# Designing a nanobody against a colicin D immunity-type protein

Target, a Colicin D immunity protein domain-containing protein from the Rhizobium/Agrobacterium group: MKKIDDLIASVQSIHGRYAAGRMERETVREWVLGLGGYPSPFAEALAIAMDWFRGKHDLDAEDLKTRDLAVLKAIAEAAET

Starting nanobody, the first parent sequence: DVQLVESGGGLVQPGGSLRLSCAASGRTFGNYHMGWFRQAPGKAREFVVAISRRFTTYDAVSLEGRFTISRDNAKNTVYLQINSLRPEDTAVYYCASADFGIFLIILGHRGELYWGQGTLVTVSS

Predicted structure:
């Protein structure tokens, strides 16, 4: 349960704060990009999420936030398996 | 391959509710992630909601929780409940599925999804 369970709790906390407007996107991005050291298959899911946050996106603010929040939730879902 | 057939579209008054269905055929329905998209005339197809094979749901922020997805694996069917309908919800609603990962749906990789034919929802007085 160790490290993965701690990650799930952290992602859920970040998701909640970002959804509520209590955290800036750049802070979320920096946090996600600092993750690492996880084994497959979770590492593959995390790599997709990191690529999303690393990239530039031509989306309006609501669409961008929708995808950001969905990606964070998907990280937590992938970690639970 | 999976085949998807949407139903339940129609004309409804503002403030009303509507439930759309998407019947899936093919093997392995339980392994599919499912989603709903919509496309208003002259606009790009946009993400509405998704549900993973593990029943985790994903919502577009702009829709304010008025759209609820659910799935019934025994009936190979996914549903979209739309409440508090507004004229701007008028669109063709599409069911979509992905067999490799929820990211295909939530990140908009539309060319890699399986699609239904769409069902028209019109919200008008």
């Amino acid at each position: 349960m160790k490290k993965i369970d701690d990650l799930i709790a952290s992602v859920q906390s970040i998701h909640g704060r970002y959804a509520a407007g209590r955290m800036e996107r750049e802070t979320v991005r920096e946090w996600v990009l600092g993750l690492g050291g996880y084994p497959s298959p979770f590492a593959e899911a995390l790599a997709i999420a990191m690529d999303w946050f690393r990239g530039k996106h031509d989306l309006d603010a609501e669409d961008l936030k929708t995808r950001d929040l969905a990606v964070l939730k998907a990280i937590a879902e992938a970690a639970e398996t | 391959d999976v085949q998807l057939v949407e139903s339940g579209g129609g004309l409804v008054q503002p403030g009303g509710s509507l439930r759309l269905s998407c019947a899936a055929s093919g093997r392995t329905f339980g392994n599919y992630h499912m989603g709903w998209f919509r496309q208003a005339p002259g606009k790009a197809r946009e993400f509405v909601v998704a549900i993973s094979r593990r029943f985790t749901t994903y919502d577009a922020v702009s829709l304010e929780g008025r759209f609820t997805i659910s799935r019934d694996n025994a009936k190979n069917t996914v549903y979209l409940q739309i409440n508090s309908l507004r004229p701007e919800d008028t669109a063709v609603y599409y069911c979509a599925s992905a067999d490799f990962g929820i990211f295909l749906i939530i990140l908009g990789h539309r060319g890699e999804l399986y699609w239904g034919q769409g069902t028209l929802v019109t919200v008008s007085s």

Residues are numbered sequentially along each chain. Both the complexes and the binding outcomes described here were computed from models; nothing was measured.

## The site

The target offers a mostly helical surface with two characters. One part is nonpolar, built from Ala45, Ile48, Ala49, Trp52, Ala70, Val71 and Ala74. The other is polar and charged, with Arg67, Lys73, Glu77 and Glu80.

In the starting model, the nanobody's CDR3 covered the nonpolar part. Its Phe103 sat against target Ala45, Ile48, Val71 and Ala74, Ile106 lay on Ala70, and Leu107 touched Trp52 and Val71 while its backbone hydrogen-bonded to Arg67. CDR2 handled the polar part: Ser52, Thr56 and Tyr58 each hydrogen-bonded to target Glu77, and the backbone of Thr57 bonded to Lys73. Framework residues Phe47 and Val61 met target Thr66 at the edge.

## Tyr58 and the middle of CDR3

The first candidate combined Arg54Asn, Tyr58Leu, Ile102Met and Ile106Val. It seems that this variant would bind the target far less strongly than the parent sequence, according to the prediction. In the parent, Tyr58 rested on target Ala70, Lys73 and Ala74 and hydrogen-bonded to Glu77. Leu58 cannot make that hydrogen bond, a likely part of the loss. The model found no reliable placement for the new side chains, so the four changes cannot be separated. The parent sequence stayed in place.

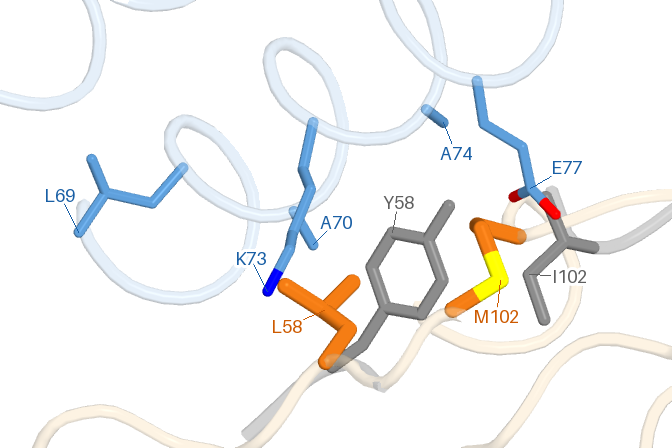
Tyr58Leu and Ile102Met, overlaid on the parent's pose, with the old side chains gray, the new ones orange and target residues including Ala70, Lys73, Ala74 and Glu77 blue. Throughout, dashed lines are the polar contacts of just the one model drawn; the text follows the consensus of the predictions, so the two can differ.

The next candidate carried Tyr58Leu, Phe103Ile and Leu107Glu. The predicted effect of this combination on binding was strongly negative, and the parent sequence was kept. Phe103 and Leu107 had both covered nonpolar target residues. Glu107 would put a short, negatively charged side chain where Leu107 had met Trp52 and Val71, which probably suited that surface poorly. The modeled interface was too uncertain to show what the replacements touched.

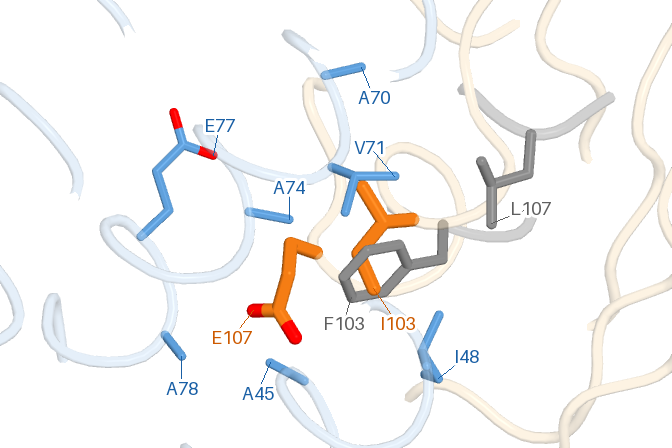
Phe103Ile and Leu107Glu near target Ala45, Ile48, Ala70, Val71 and Ala74.

## The outer residues of CDR3

Another candidate changed Phe100Asn, Arg110Glu and Glu112Asp, all in CDR3. With these three introduced, the complex with the target was predicted to be far tighter, and all three were carried into the parent sequence. None of these positions held a steady contact with the target, before or after. The contacts therefore do not explain the gain, nor do they show which change mattered.

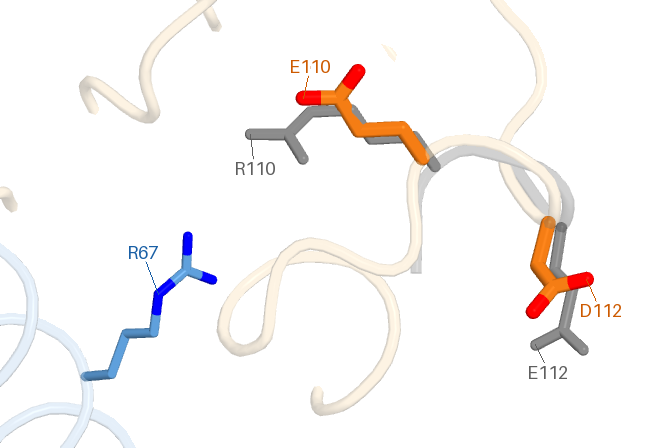
Arg110Glu and Glu112Asp in CDR3, with target Arg67 drawn.

## Arg54, position 56 and the nonpolar patch

From the updated parent sequence, a candidate took Arg54Phe, Phe103Val and Leu107Val. It seems that this variant would bind far less strongly than its parent, again as a prediction. Arg54 had been using its side chain to hydrogen-bond to the backbone of target Glu77, while Phe103 and Leu107 covered the nonpolar patch. Both valines are smaller than the residues they replaced and may have left that patch underfilled. No dependable arrangement emerged for the variant, and the parent sequence was unchanged.

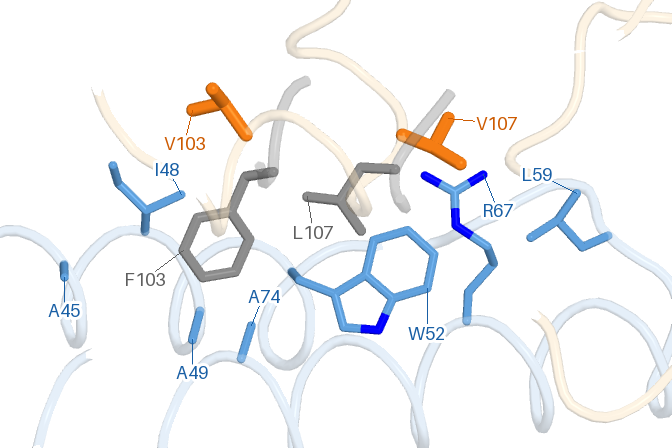
Phe103Val and Leu107Val near target Ala45, Ile48, Ala49, Trp52 and Ala74.

Arg54Lys, Thr56Ser, Phe103Tyr and Ile106Val came together in the following candidate. Their combined effect on binding was predicted to be strongly negative, so none was carried forward. Phe103 still lay against target Ala45, Ile48, Val71 and Ala74, and Tyr103 would bring a polar hydroxyl to those nonpolar residues, a plausible source of trouble. Ile106, which rested on Ala70 and bonded through its backbone to Arg67, changed at the same time. The model could not settle the new contacts, so blame cannot be assigned.

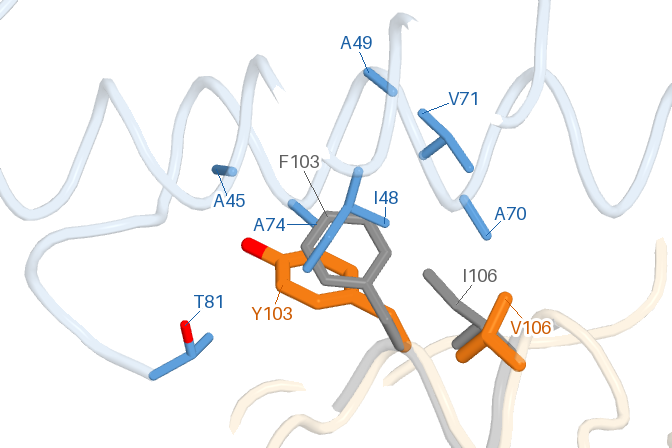
Phe103Tyr and Ile106Val near target Ala45, Ile48, Ala70, Val71 and Ala74.

A further candidate brought in Thr56Gly, Phe103Ile and Ile106Phe. When these were introduced, the complex was predicted to be far weaker, and the parent sequence remained. Thr56 had touched target Lys73 and Glu77 and hydrogen-bonded to Glu77. Glycine has no side chain with which to keep that bond, which may have contributed. The altered residues had no trustworthy position in the model, leaving the roles of Ile103 and Phe106 open.

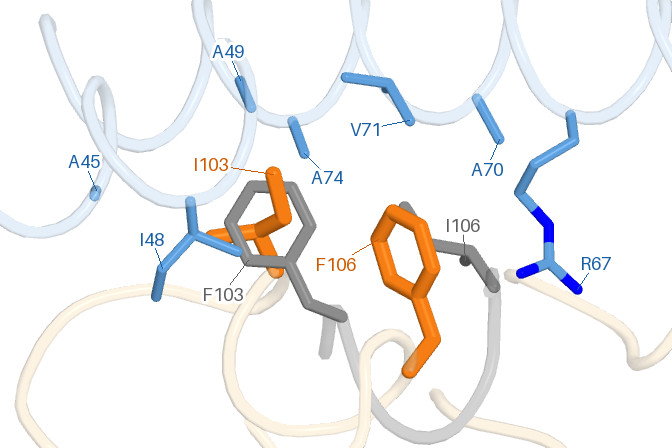
Phe103Ile and Ile106Phe near target Ala45, Ile48, Arg67, Ala70 and Val71.

Thr56Ile, Thr57Ser and Phe103Ile were then tried. It seems that this variant would bind far less strongly than the parent sequence, by the computed ranking. Here the modeled interface could be read. Ile56 still lay on target Lys73 and Glu77 but lost the hydrogen bond to Glu77, as expected for a side chain with no polar group. Ser57 kept its backbone bond to Lys73. Ile103 touched Ile48 and Ala49 but no longer met Ala45, Val71 or Ala74. Arg54 gained a salt bridge with Glu80, yet this did not offset the predicted loss. The parent sequence held.

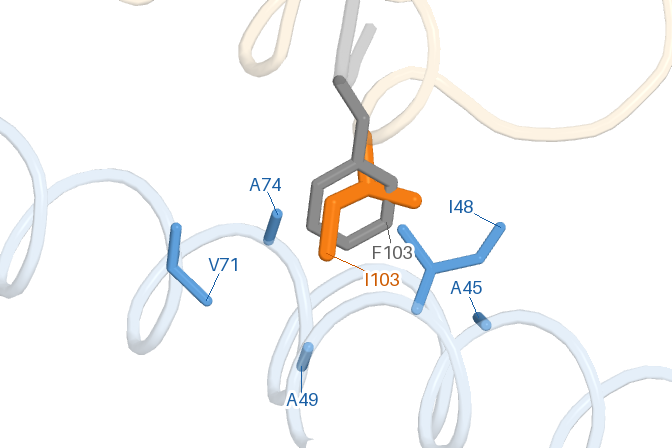
Phe103Ile near target Ala45, Ile48, Ala49, Val71 and Ala74.

The next set was Ile102Asp, Ile106Phe and Gly108Asp. Its predicted effect on binding was strongly negative, and the parent sequence was retained. Ile102 had only grazed target Ala74 and Glu77, and Gly108 had little more than brushed Arg67. Ile106 had the firmer contact, on Ala70. Asp102 would bring a negative charge near Glu77, so repulsion is one possible reason. With the variant's contacts unresolved, Phe106 and Asp108 cannot be ruled out as causes.

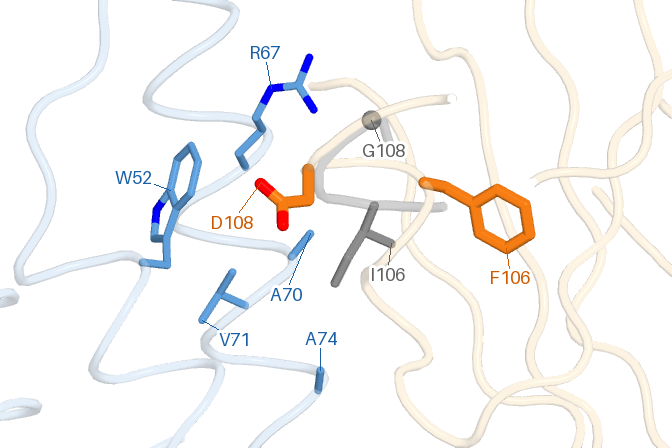
Ile106Phe and Gly108Asp, overlaid on the parent's pose, near target Trp52, Arg67, Ala70 and Val71.

Arg54Tyr, Thr56Glu and Thr57Asp altered three neighboring CDR2 residues. When they were introduced, the complex was predicted to be far weaker, and they were dropped. The parent's Arg54 and Thr56 both hydrogen-bonded to target Glu77, and the backbone of Thr57 bonded to Lys73. The candidate removed a positive charge and added two negative ones beside an acidic part of the target, so repulsion is a reasonable inference. The model gave no firm contacts for the new residues.

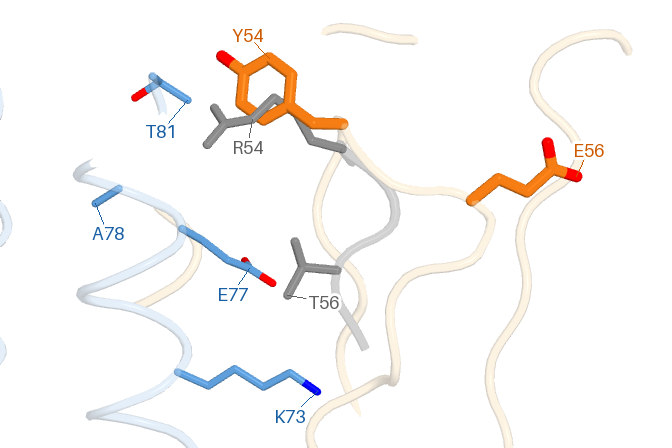
Arg54Tyr and Thr56Glu near target Lys73, Glu77 and Thr81.

## The nonpolar patch and the acidic edge

A candidate with Thr56Ser, Gly101Asn, Phe103Leu and Leu107Arg followed. It seems that this variant would bind the target more strongly than the parent sequence, a plain predicted gain, and all four changes were carried forward. Leu103 kept every target contact of Phe103 and added Ala49. Ser56 retained the hydrogen bond to Glu77, and Asn101 gained a contact with Ala45. Arg107 gave up Leu107's contacts with Trp52 and Val71 and its backbone bond to Arg67, but lay on Ile48. At the framework edge, Phe47 moved from Thr66 to Arg67, and the backbone of Ala60 bonded to Arg67. Leucine's nonpolar character suits the patch, though the gain belongs to the group and not to any one change.

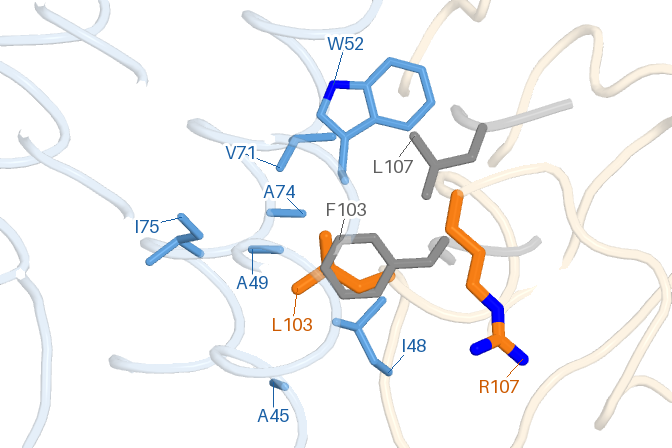
Phe103Leu and Leu107Arg near target Ala45, Ile48, Ala49, Trp52, Val71 and Ala74.

Against this new parent sequence, a candidate introduced Ser52Pro, Arg54Gly, Ser56Gly and Arg107His. The predicted effect on binding was strongly negative, and the parent sequence stood. Ser52 and Ser56 had hydrogen-bonded to target Glu77, while Arg54 lay on Glu77 and formed a salt bridge with Glu80. Proline and glycine side chains cannot replace those polar interactions, which probably hurt. No convincing placement was found for the changed residues, so the share owed to His107 is unknown.

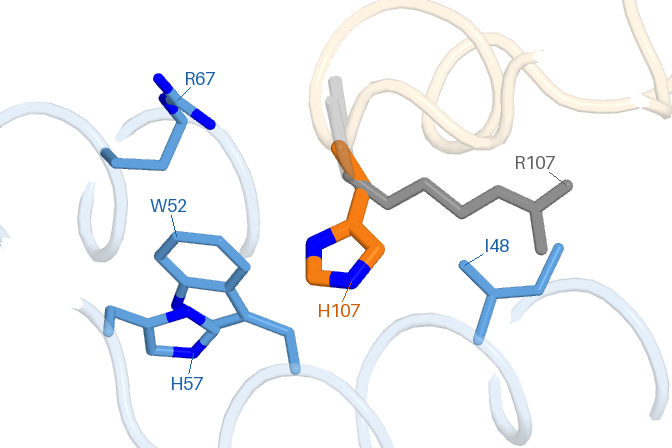
Arg107His, overlaid on the parent's pose, near target Ile48, Trp52, His57 and Arg67.

Ser52Asp, Ser56Arg, Asp59Val and Asn101Gly made up another candidate. When they were introduced, the complex was predicted to be far weaker, and the parent sequence was left alone. The modeled contacts were mixed. Arg56 formed salt bridges with target Glu77 and Glu80, and Arg107 formed one with Asp51. But Asp52 lost Ser52's contact with Glu77, plausibly because the two negative charges repel. Gly101 lost Ala45, Arg54 no longer lay on Glu77, and Ala60 lost its backbone bond to Arg67. Val59 touched the target only lightly, as Asp59 had. New salt bridges alone were not enough here.

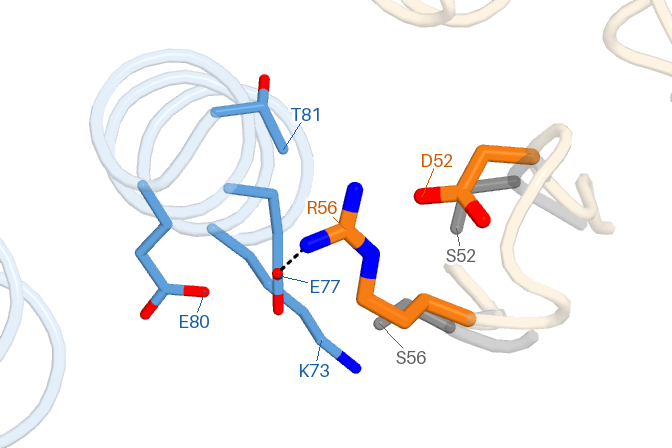
Ser56Arg and Ser52Asp near target Lys73, Glu77, Glu80 and Thr81.

The next candidate joined Ser56Arg with Ile102Ala, Leu103Asp and Leu104Glu. It seems that this variant would bind far less strongly than the parent sequence, as computed, and it was set aside. Leu103 had covered target Ala45, Ile48, Ala49, Val71 and Ala74, with Leu104 on Ile48 and Ile102 on Ala74. Asp103 would place a charge against that nonpolar patch, a likely penalty. The variant's own contacts could not be determined.

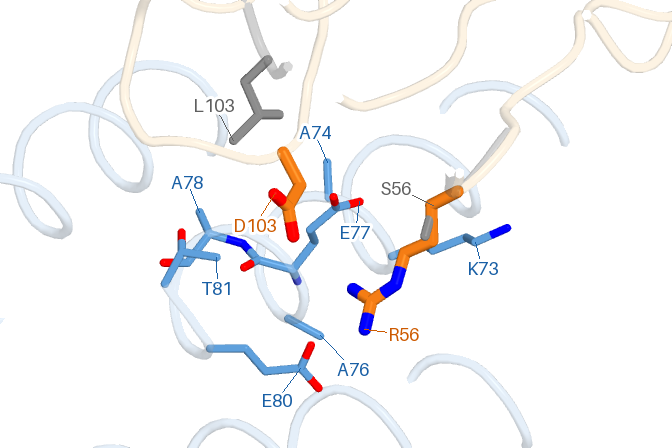
Leu103Asp and Ser56Arg, overlaid on the parent's pose, near target Lys73, Ala74, Glu77 and Glu80.

## Tyr58 and its surroundings

Arg54Tyr, Tyr58Val, Leu103Ala and Leu104Phe were combined next. Their predicted effect on binding was strongly negative, and the parent sequence was kept. Ala103 is much smaller than Leu103 and would probably cover less of the nonpolar patch. Arg54's salt bridge with target Glu80 and Tyr58's hydrogen bond to Glu77 were also put at risk. The model did not resolve the new interface, so Phe104 cannot be judged separately.

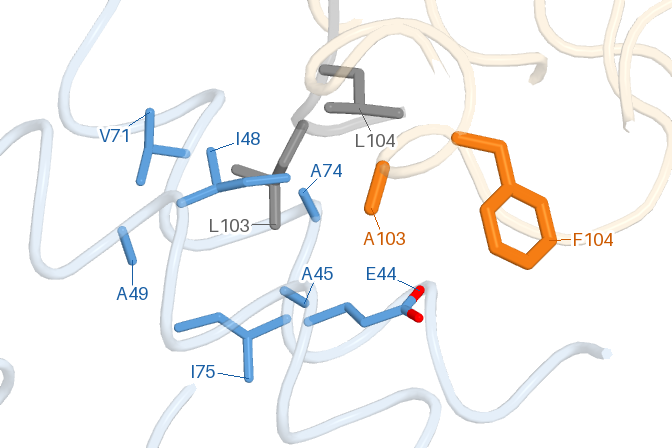
Leu103Ala and Leu104Phe near target Ala45, Ile48, Ala49, Val71 and Ala74.

Ser52Thr, Tyr58Asp and Gly111Asp formed another candidate. When they were introduced, the complex was predicted to be far weaker, and the parent sequence did not change. Tyr58 had lain on target Ala70, Lys73 and Ala74 and hydrogen-bonded to Glu77. Asp58 would instead bring a negative charge toward Glu77, a plausible cause of the loss. Gly111 had made no steady contact, and no reliable pose showed what Thr52 or Asp111 did.

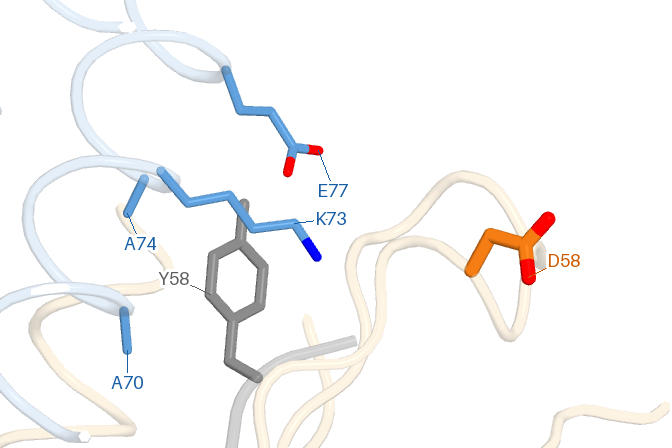
Tyr58Asp, overlaid on the parent's pose, near target Ala70, Lys73, Ala74 and Glu77.

The last candidate held Arg54Lys, Ser56Met, Tyr58Val and Arg107Trp. It seems that this variant would bind far less strongly than the parent sequence, once more by prediction, and its changes were not adopted. Ser56 and Tyr58 had both hydrogen-bonded to target Glu77, and neither Met56 nor Val58 has a side chain that can readily do so. Lys54 kept a positive charge, but its contacts were unresolved, as were those of Trp107, which replaced an arginine lying on Ile48.

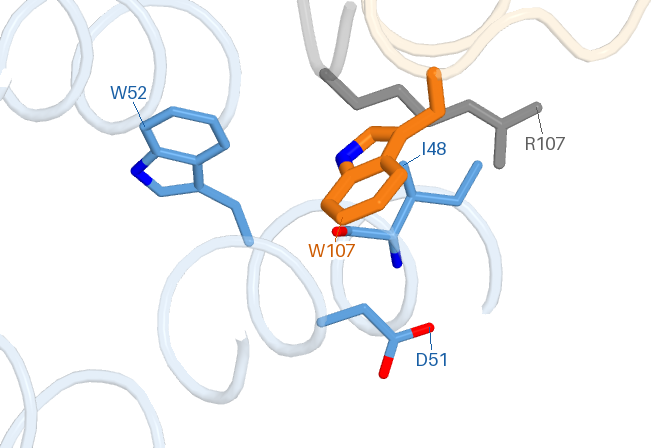
Arg107Trp near target Ile48, Asp51 and Trp52.

## The resulting design

The best predicted design was the parent sequence left standing at the end. It differs from the start by Thr56Ser, Phe100Asn, Gly101Asn, Phe103Leu, Leu107Arg, Arg110Glu and Glu112Asp, and was predicted to bind far more strongly.

Final nanobody: DVQLVESGGGLVQPGGSLRLSCAASGRTFGNYHMGWFRQAPGKAREFVVAISRRFSTYDAVSLEGRFTISRDNAKNTVYLQINSLRPEDTAVYYCASADNNILLIIRGHEGDLYWGQGTLVTVSS

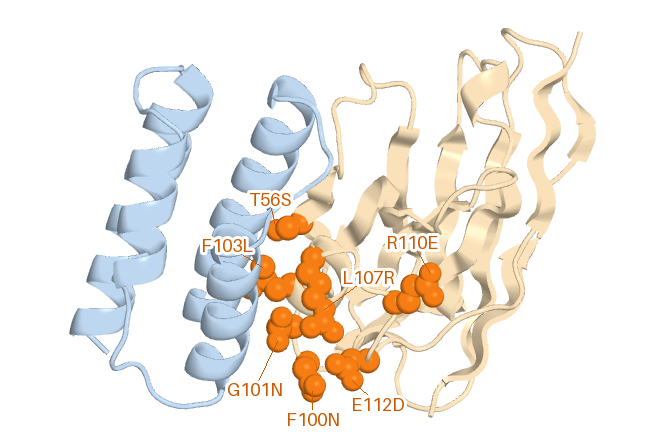
The whole final complex, with the target pale blue, the binder pale orange and the side chains that differ from the start shown as orange spheres.

## What this target wants from a binder

The predictions favor a nonpolar side chain at binder position 103, set against target Ala45, Ile48, Ala49, Val71 and Ala74. Phenylalanine and leucine both served there. Candidates with isoleucine, valine, alanine, tyrosine or aspartate all fell far behind, though always alongside other changes. Keeping Ile106 on Ala70 and Leu104 on Ile48 also looks prudent, since every candidate that altered either one did badly.

Around target Glu77 and Glu80, they favor small hydroxyl side chains at positions 52 and 56, Tyr58, and Arg54. Acidic replacements are best avoided here. Being polar or positively charged was not sufficient, however: candidates with Thr52, Lys54 or Arg56 also failed, and their partner changes keep the cause uncertain.

Position 107 is harder to reduce to a rule. Leucine and arginine both appeared in favorable designs, while candidates with glutamate, valine, histidine or tryptophan did not. Finally, Asn100, Glu110 and Asp112 are worth keeping as a set, even though their modeled contacts do not reveal why they help.